Client: My target is a 3-dehydroquinate synthase domain-containing protein from unclassified Chloroflexota, possibly just one domain of it.

Target: MKQINTLPAIHFIPFSEINEQRPILLIFSTPAWNAVKDNLHLTIDVQPEPMQATTPHCDSLITPQPSFSEEVYAVGGGLVADAGKYMAFKLGLPLVVIPTAL

Starting 75-residue minibinder: DEELYSVGNKVVRLEEVRDDDDDDDRTYYKIKARRKSDDDEDAWTDVPLKLYSDKGDEDDPAKVVPDEVRVVLPQ

The predicted pose of the binder on its target:
Amino acid sequence: MKQINTLPAIHFIPFSEINEQRPILLIFSTPAWNAVKDNLHLTIDVQPEPMQATTPHCDSLITPQPSFSEEVYAVGGGLVADAGKYMAFKLGLPLVVIPTAL
Amino acid sequence: DEELYSVGNKVVRLEEVRDDDDDDDRTYYKIKARRKSDDDEDAWTDVPLKLYSDKGDEDDPAKVVPDEVRVVLPQ
């Protein structure tokens, strides 16, 4: 039975207020990551670059499961965001999205 | 009908969209942002993230949503 439910818990933060203390699974596109990496202080457990937002591909990037990751960061455009949603869901972790181009 | 959120130098809104998937009649939210200084309806841009209000097919990464999402906005 399909349940009509609320949105996920959504929070909006300015980039300057990022203060990440936990190890992360970092999902990225190279151009997006290069644009922001010098302004971030992150403890990265695993750093995959997805080639497509498909179930088999995303599963391959989180198998074996990252040992220390407590959050998922998705740095990139729509492909990266979709991969991030899936991987965060499968791992049971919260998602942080740093989108390209606004 | 949509709420506006103040985030640094940006204003953010969620725009509800009915998904045309045949089987589910689901809705999702698009996230739109503009600078506070841009008081122009054409200034809104899309954040490339769709947020579904309920679970769908767990085998579709575009429609799967974790319980908590933080969206970072550039300054």
């Amino acid at each position: 039975m399909k349940q009509i439910n609320t949105l996920p818990a959504i929070h909006f933060i300015p980039f300057s207020e990022i203060n990440e203390q936990r190890p992360i699974l970092l999902i990225f596109s190279t151009p997006a990551w290069n644009a922001v990496k010098d302004n971030l202080h992150l403890t990265i457990d695993v750093q995959p670059e997805p080639m497509q937002a498909t179930t088999p591909h995303c599963d391959s990037l989180i198998t074996p499961q990252p040992s220390f990751s407590e959050e998922v960061y998705a740095v990139g455009g729509g492909l990266v965001a979709d991969a991030g949603k899936y991987m965060a869901f499968k791992l049971g972790l919260p998602l942080v999205v740093i989108p390209t181009a606004l | 009908d949509e709420e506006l959120y103040s985030v640094g130098n940006k204003v953010v809104r969620l725009e509800e969209v009915r998904d045309d998937d045949d089987d589910d009649d689901r809705t999702y939210y698009k996230i739109k942002a503009r600078r506070k200084s841009d008081d122009d309806e054409d200034a809104w841009t899309d954040v490339p993230l769709k947020l579904y209000s309920d679970k769908g097919d767990e085998d579709d990464p575009a429609k799967v949503v974790p319980d908590e999402v933080r969206v970072v906005l550039p300054q």

Where is the site?

Consultant: The binder's last strand pairs with two target strands, around His11 and Val96, while a long binder loop lies against the target helix carrying Lys85. All structures and binding effects here are computed and would need testing by experiment. Each step makes swaps in the binder and is compared with the reference, the best design so far.

Client: What do Pro61Thr, Pro66Leu and Glu68Pro do?

Consultant: Computed binding goes down. Thr61 gains a hydrogen bond to target Ala53, but Leu66 leaves target Lys85, and Pro68 loses the backbone bond to target Leu95. Proline has no amide hydrogen, so it plausibly disrupts strand pairing.

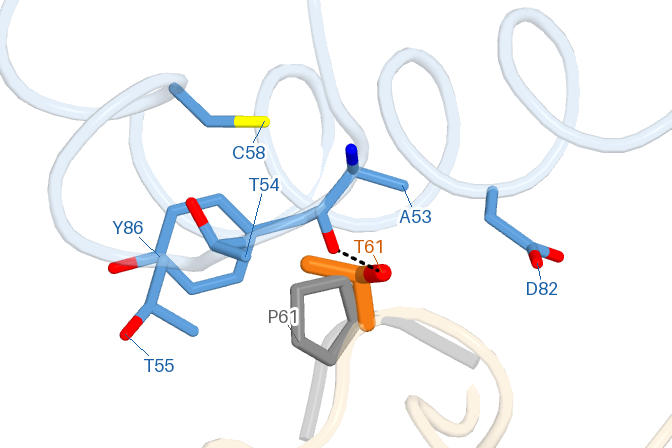
Pro61Thr near target Ala53, Thr55 and Tyr86, with the old side chain gray, the new orange and target residues blue. Dashes in these pictures mark polar contacts in a single prediction; only those that persist from model to model count as bonds in the text.

Client: And Leu49Phe with Tyr52Arg?

Consultant: The pair ranks worse. Phe49 keeps target Val97 but trades Lys85 for Ala81, so the ring may fit less well than leucine. Position 52 only grazes the target either way.

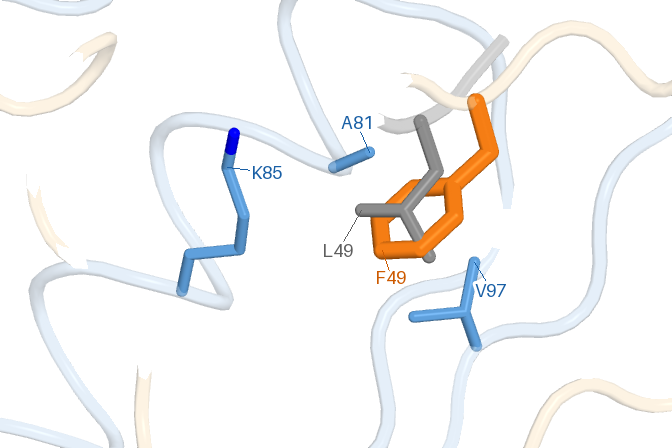
Leu49Phe with target Ala81, Lys85 and Val97.

Client: Leu14Tyr, Asp24Glu and Ser53Ala?

Consultant: They are predicted to be damaging. Tyr14 lies more firmly against target Leu7, Ile10 and Phe12, while positions 24 and 53 make little or no contact. Binder Leu49 and Pro66 lose hydrophobic contacts, which may outweigh that gain.

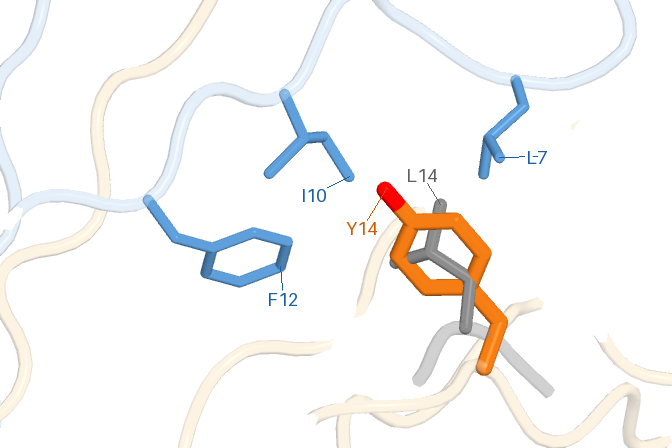
Leu14Tyr with target Leu7, Ile10 and Phe12.

Client: What about Ile31Arg and Leu49Ala?

Consultant: Computed binding falls sharply, and no reliable bound arrangement emerges. Ile31 sits on target Phe12, and Leu49 on target Lys85 and Val97. Adding charge at one hydrophobic contact while shrinking another probably undermines the fit, though their shares are unknown.

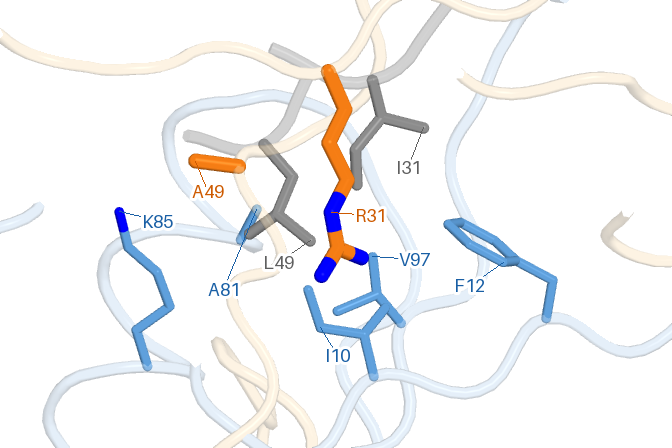
Leu49Ala and Ile31Arg laid onto the earlier pose, with target Phe12, Lys85 and Val97.

Client: Leu14Tyr, Tyr52Phe and Arg70Gln?

Consultant: This ranks worse. Tyr14 again gains contact and position 52 stays peripheral. Gln70 keeps the strand pairing but loses arginine's contact with target His11 and its salt bridge to target Glu71. No single swap can be blamed.

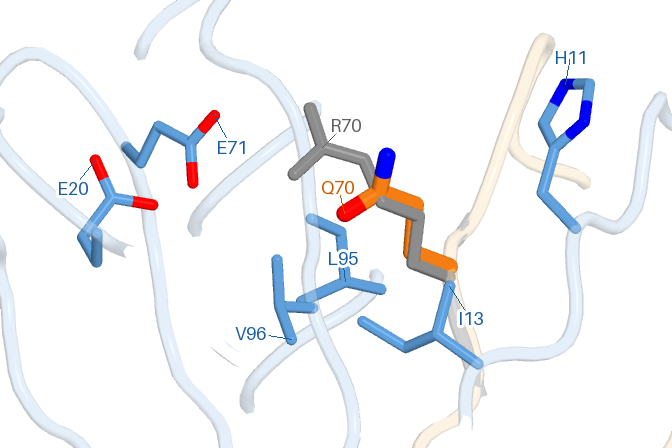
Arg70Gln with target His11, Glu71 and Val96.

Client: How about Arg70Lys with Leu73Phe?

Consultant: They are predicted to be tolerated, with no gain, so the reference stays. Lys70 loses the salt bridge but still lies along target His11 and Val96. Phe73 keeps its backbone bonds and adds contact with target Phe12 and Leu102.

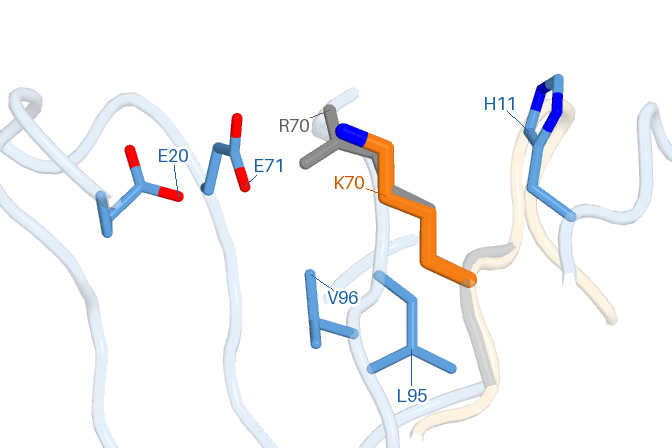
Arg70Lys with target His11, Glu71 and Val96.

Client: Tyr29Arg, Ile31Phe and Ala62Pro?

Consultant: Computed binding drops steeply. Arg29 still touches target Leu7, but Phe31 loses target Phe12, and Pro62 loses the backbone hydrogen bond to target Lys85. Being hydrophobic may not be enough at position 31 if the shape differs.

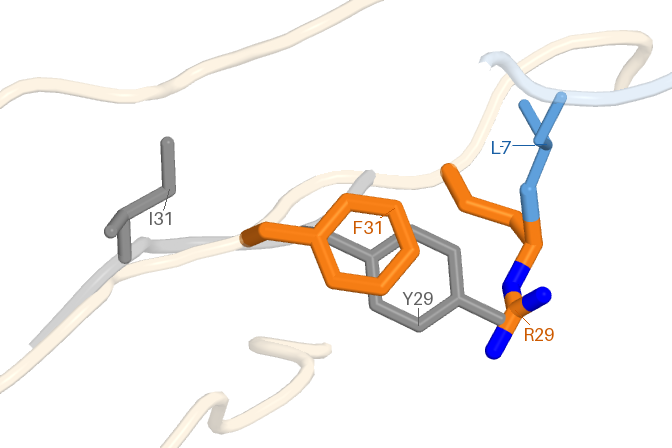
Tyr29Arg and Ile31Phe with target Leu7, the old binder laid onto the new pose.

Client: Asp23Gln and Leu49Ile?

Consultant: The design ranks about the same. Position 23 has no lasting target contact. Ile49 keeps target Lys85 and exchanges Val97 for Ala81, suggesting that an aliphatic side chain of leucine's size suffices.

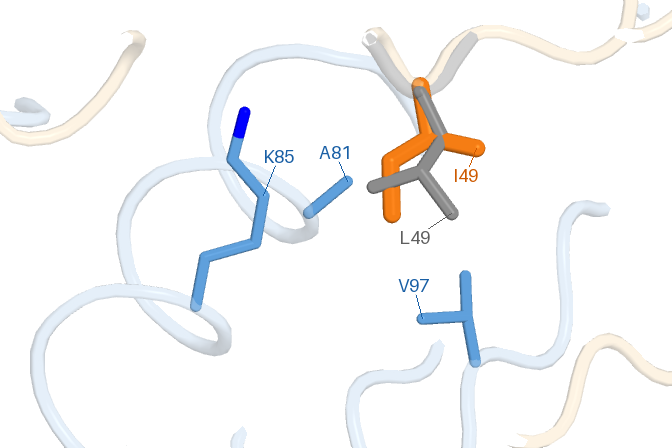
Leu49Ile with target Ala81, Lys85 and Val97.

Client: Asp60Asn with Arg70Lys?

Consultant: Computed binding is essentially unchanged. Asn60 gives up only a faint touch on target Thr55. Lys70 again holds target His11 and Val96 without the salt bridge, which therefore looks dispensable.

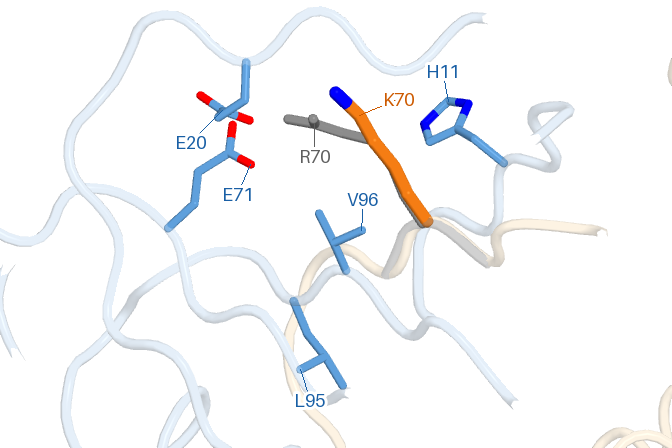
Arg70Lys beside target His11, Glu71 and Val96.

Client: Ser53Ala, Glu58Asp and Pro61Leu?

Consultant: These are predicted to be tolerated. Ala53 gains a backbone bond to target Leu7, and position 58 stays clear of the target. Leu61 keeps proline's partners and adds target Thr55, Cys58 and Asp82, yet the extra contact brings no net benefit.

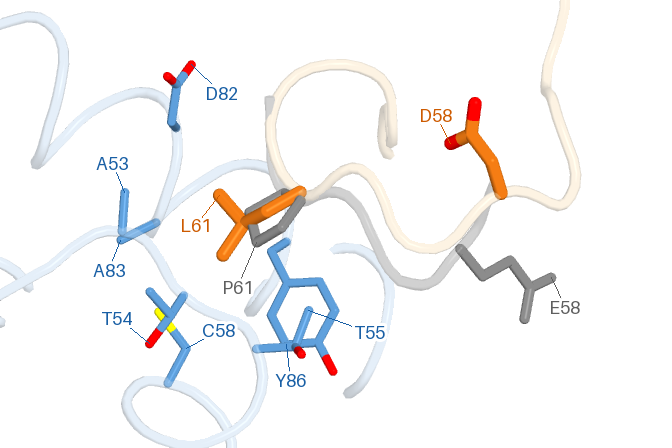
Pro61Leu and Glu58Asp with target Thr55, Cys58, Asp82 and Tyr86.

Client: Pro48Tyr, Leu49Phe and Ala62Pro?

Consultant: Computed binding goes down. Tyr48 leaves target Gly77 and Pro99 for Gly78, and Pro62 again loses the bond to target Lys85. Phe49 keeps leucine's partners this time, so the cost may lie in the loop's altered shape.

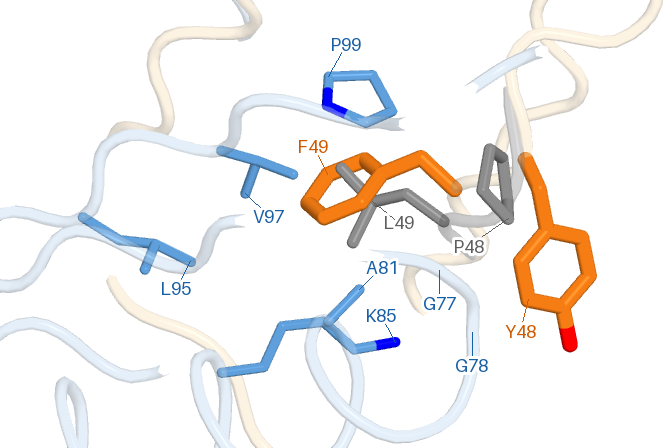
Pro48Tyr and Leu49Phe with target Gly77, Gly78, Lys85 and Pro99.

Client: Glu3Arg, Val64Ala and Pro74Leu?

Consultant: This step ranks better and becomes the reference. Arg3 makes no lasting contact. Ala64 keeps target Tyr86 and Phe89 and adds Lys85, perhaps because a smaller side chain lets the loop settle closer. Leu74 moves from target Leu102 to Phe15 and Thr100, giving an aromatic ring a hydrophobic partner. The credit cannot be divided.

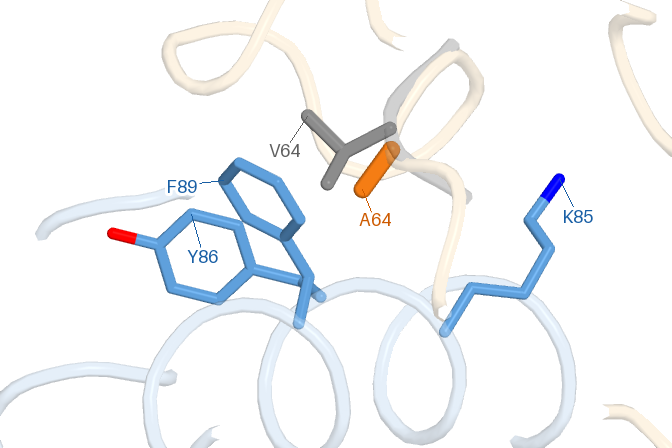
Val64Ala with target Lys85, Tyr86 and Phe89.

Client: Asp54Arg with Leu73Phe?

Consultant: The pair is predicted to be advantageous, and both swaps join the reference. Where Asp54 only brushes target Leu7, Arg54 forms a backbone bond with target Thr6 and rests on Phe89. Phe73 keeps target Phe12 and adds Leu102. Since Leu73Phe brings no gain alongside Arg70Lys, Arg54 or the changed background may matter.

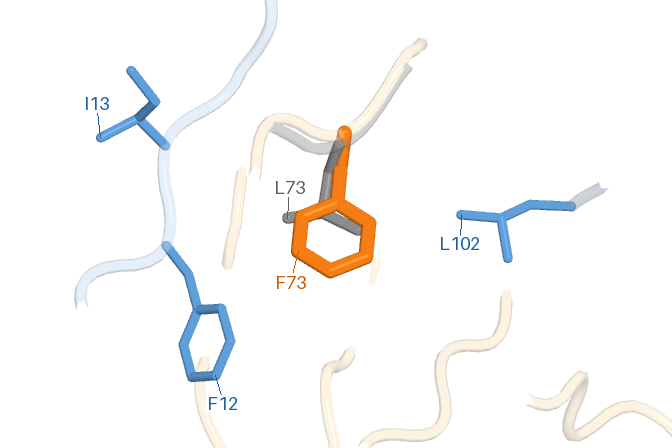
Leu73Phe with target Phe12, Ile13 and Leu102.

Client: Lys50Arg, Glu68Thr and Arg70Lys?

Consultant: They rank level with the reference. Thr68 loses target Pro94, and Lys70 loses the salt bridge and sits near the like charge of target Arg22. All three positions keep their backbone hydrogen bonds, which probably matter more.

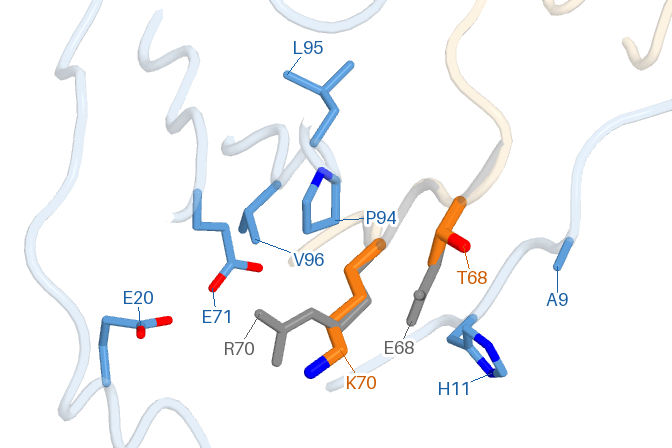
Arg70Lys and Glu68Thr with target His11, Glu71, Pro94 and Leu95.

Client: Val69Ile, Val71Ile and Leu74Pro?

Consultant: Computed binding goes down. Both isoleucines keep the valines' contacts, while Pro74 returns to target Leu102, abandoning the Phe15 and Val36 that leucine touches in this reference. That supports a role for Leu74, although the bulkier strand could also contribute.

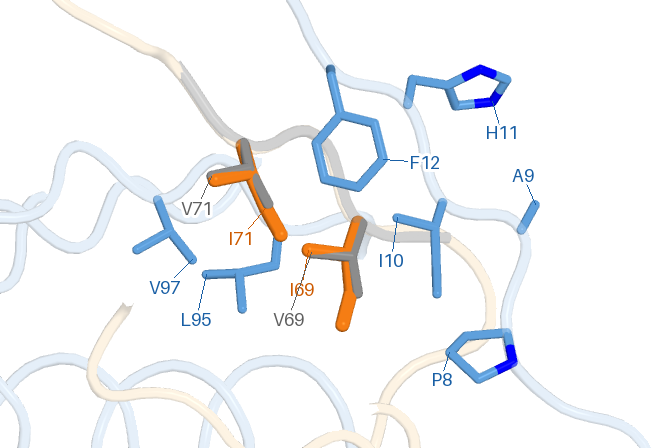
Val71Ile and Val69Ile with target Ala9, His11, Phe12 and Leu95.

Client: Glu16Met and Lys50Arg?

Consultant: The effect is predicted to be neutral. Met16 touches target Leu7 just as glutamate does, and Arg50 keeps the backbone bond to target Lys85.

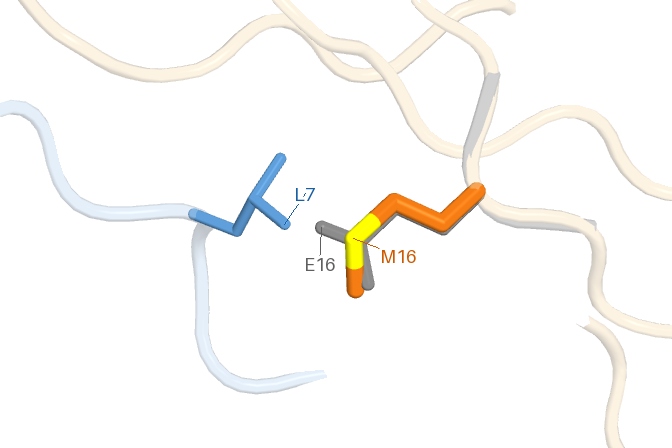
Glu16Met with target Leu7.

Client: Pro66Arg and Leu74Tyr?

Consultant: They are predicted to be damaging. Tyr74 keeps leucine's partners and adds hydrogen bonds to target Ala35 and Asn39. Arg66 bonds to target Leu93 but leaves Lys85 and Leu95. The new polar bonds may not repay the loss of proline's compact fit and rigidity.

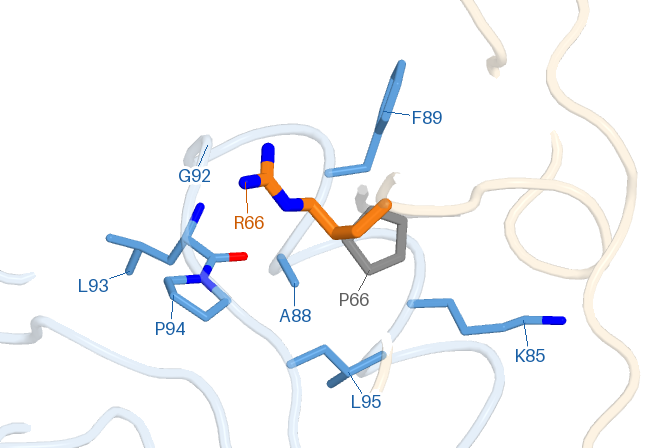
Pro66Arg with target Lys85, Phe89, Leu93 and Leu95.

Client: Which design is best overall?

Consultant: The one carrying Glu3Arg, Asp54Arg, Val64Ala, Leu73Phe and Pro74Leu. It ranks better than the start, and its interface is predicted with confidence.

Final design: DERLYSVGNKVVRLEEVRDDDDDDDRTYYKIKARRKSDDDEDAWTDVPLKLYSRKGDEDDPAKAVPDEVRVVFLQ

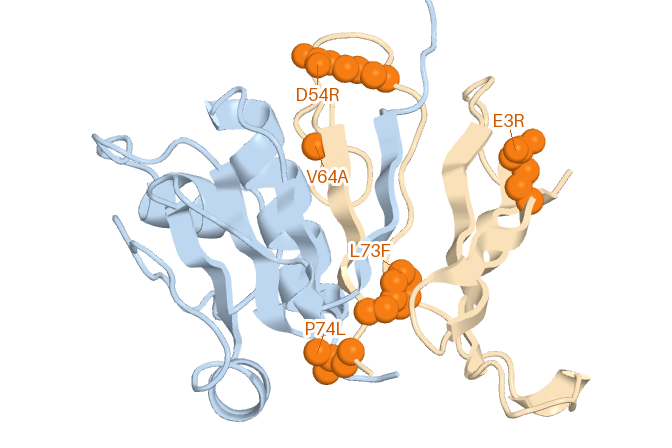
The final complex, with the target pale blue, the binder pale orange and side chains that differ from the start as orange spheres.

Client: So what does this target want from a binder?

Consultant: The predictions favor an unbroken strand at binder positions 68 to 73, paired with target Ala9 to Phe15 on one side and Leu95 to Val97 on the other. Position 70 takes arginine or lysine. Around target Phe12 they favor a hydrophobic cluster, including binder Val7, Ile31, Val71 and Phe73, with Leu74 reaching target Phe15.

In the long binder loop, they favor leucine or isoleucine at 49, proline at 66, and backbone bonds from 50 and 62 to target Lys85. Binder Ala64 and Arg54, both against target Phe89, belong to the improved combinations.

Avoid proline at binder 62 or 68, arginine or phenylalanine at 31, alanine or phenylalanine at 49, and tyrosine at 14. Each appears only in worse-ranking designs, though always with other swaps. Extra contacts alone do not ensure better predicted binding.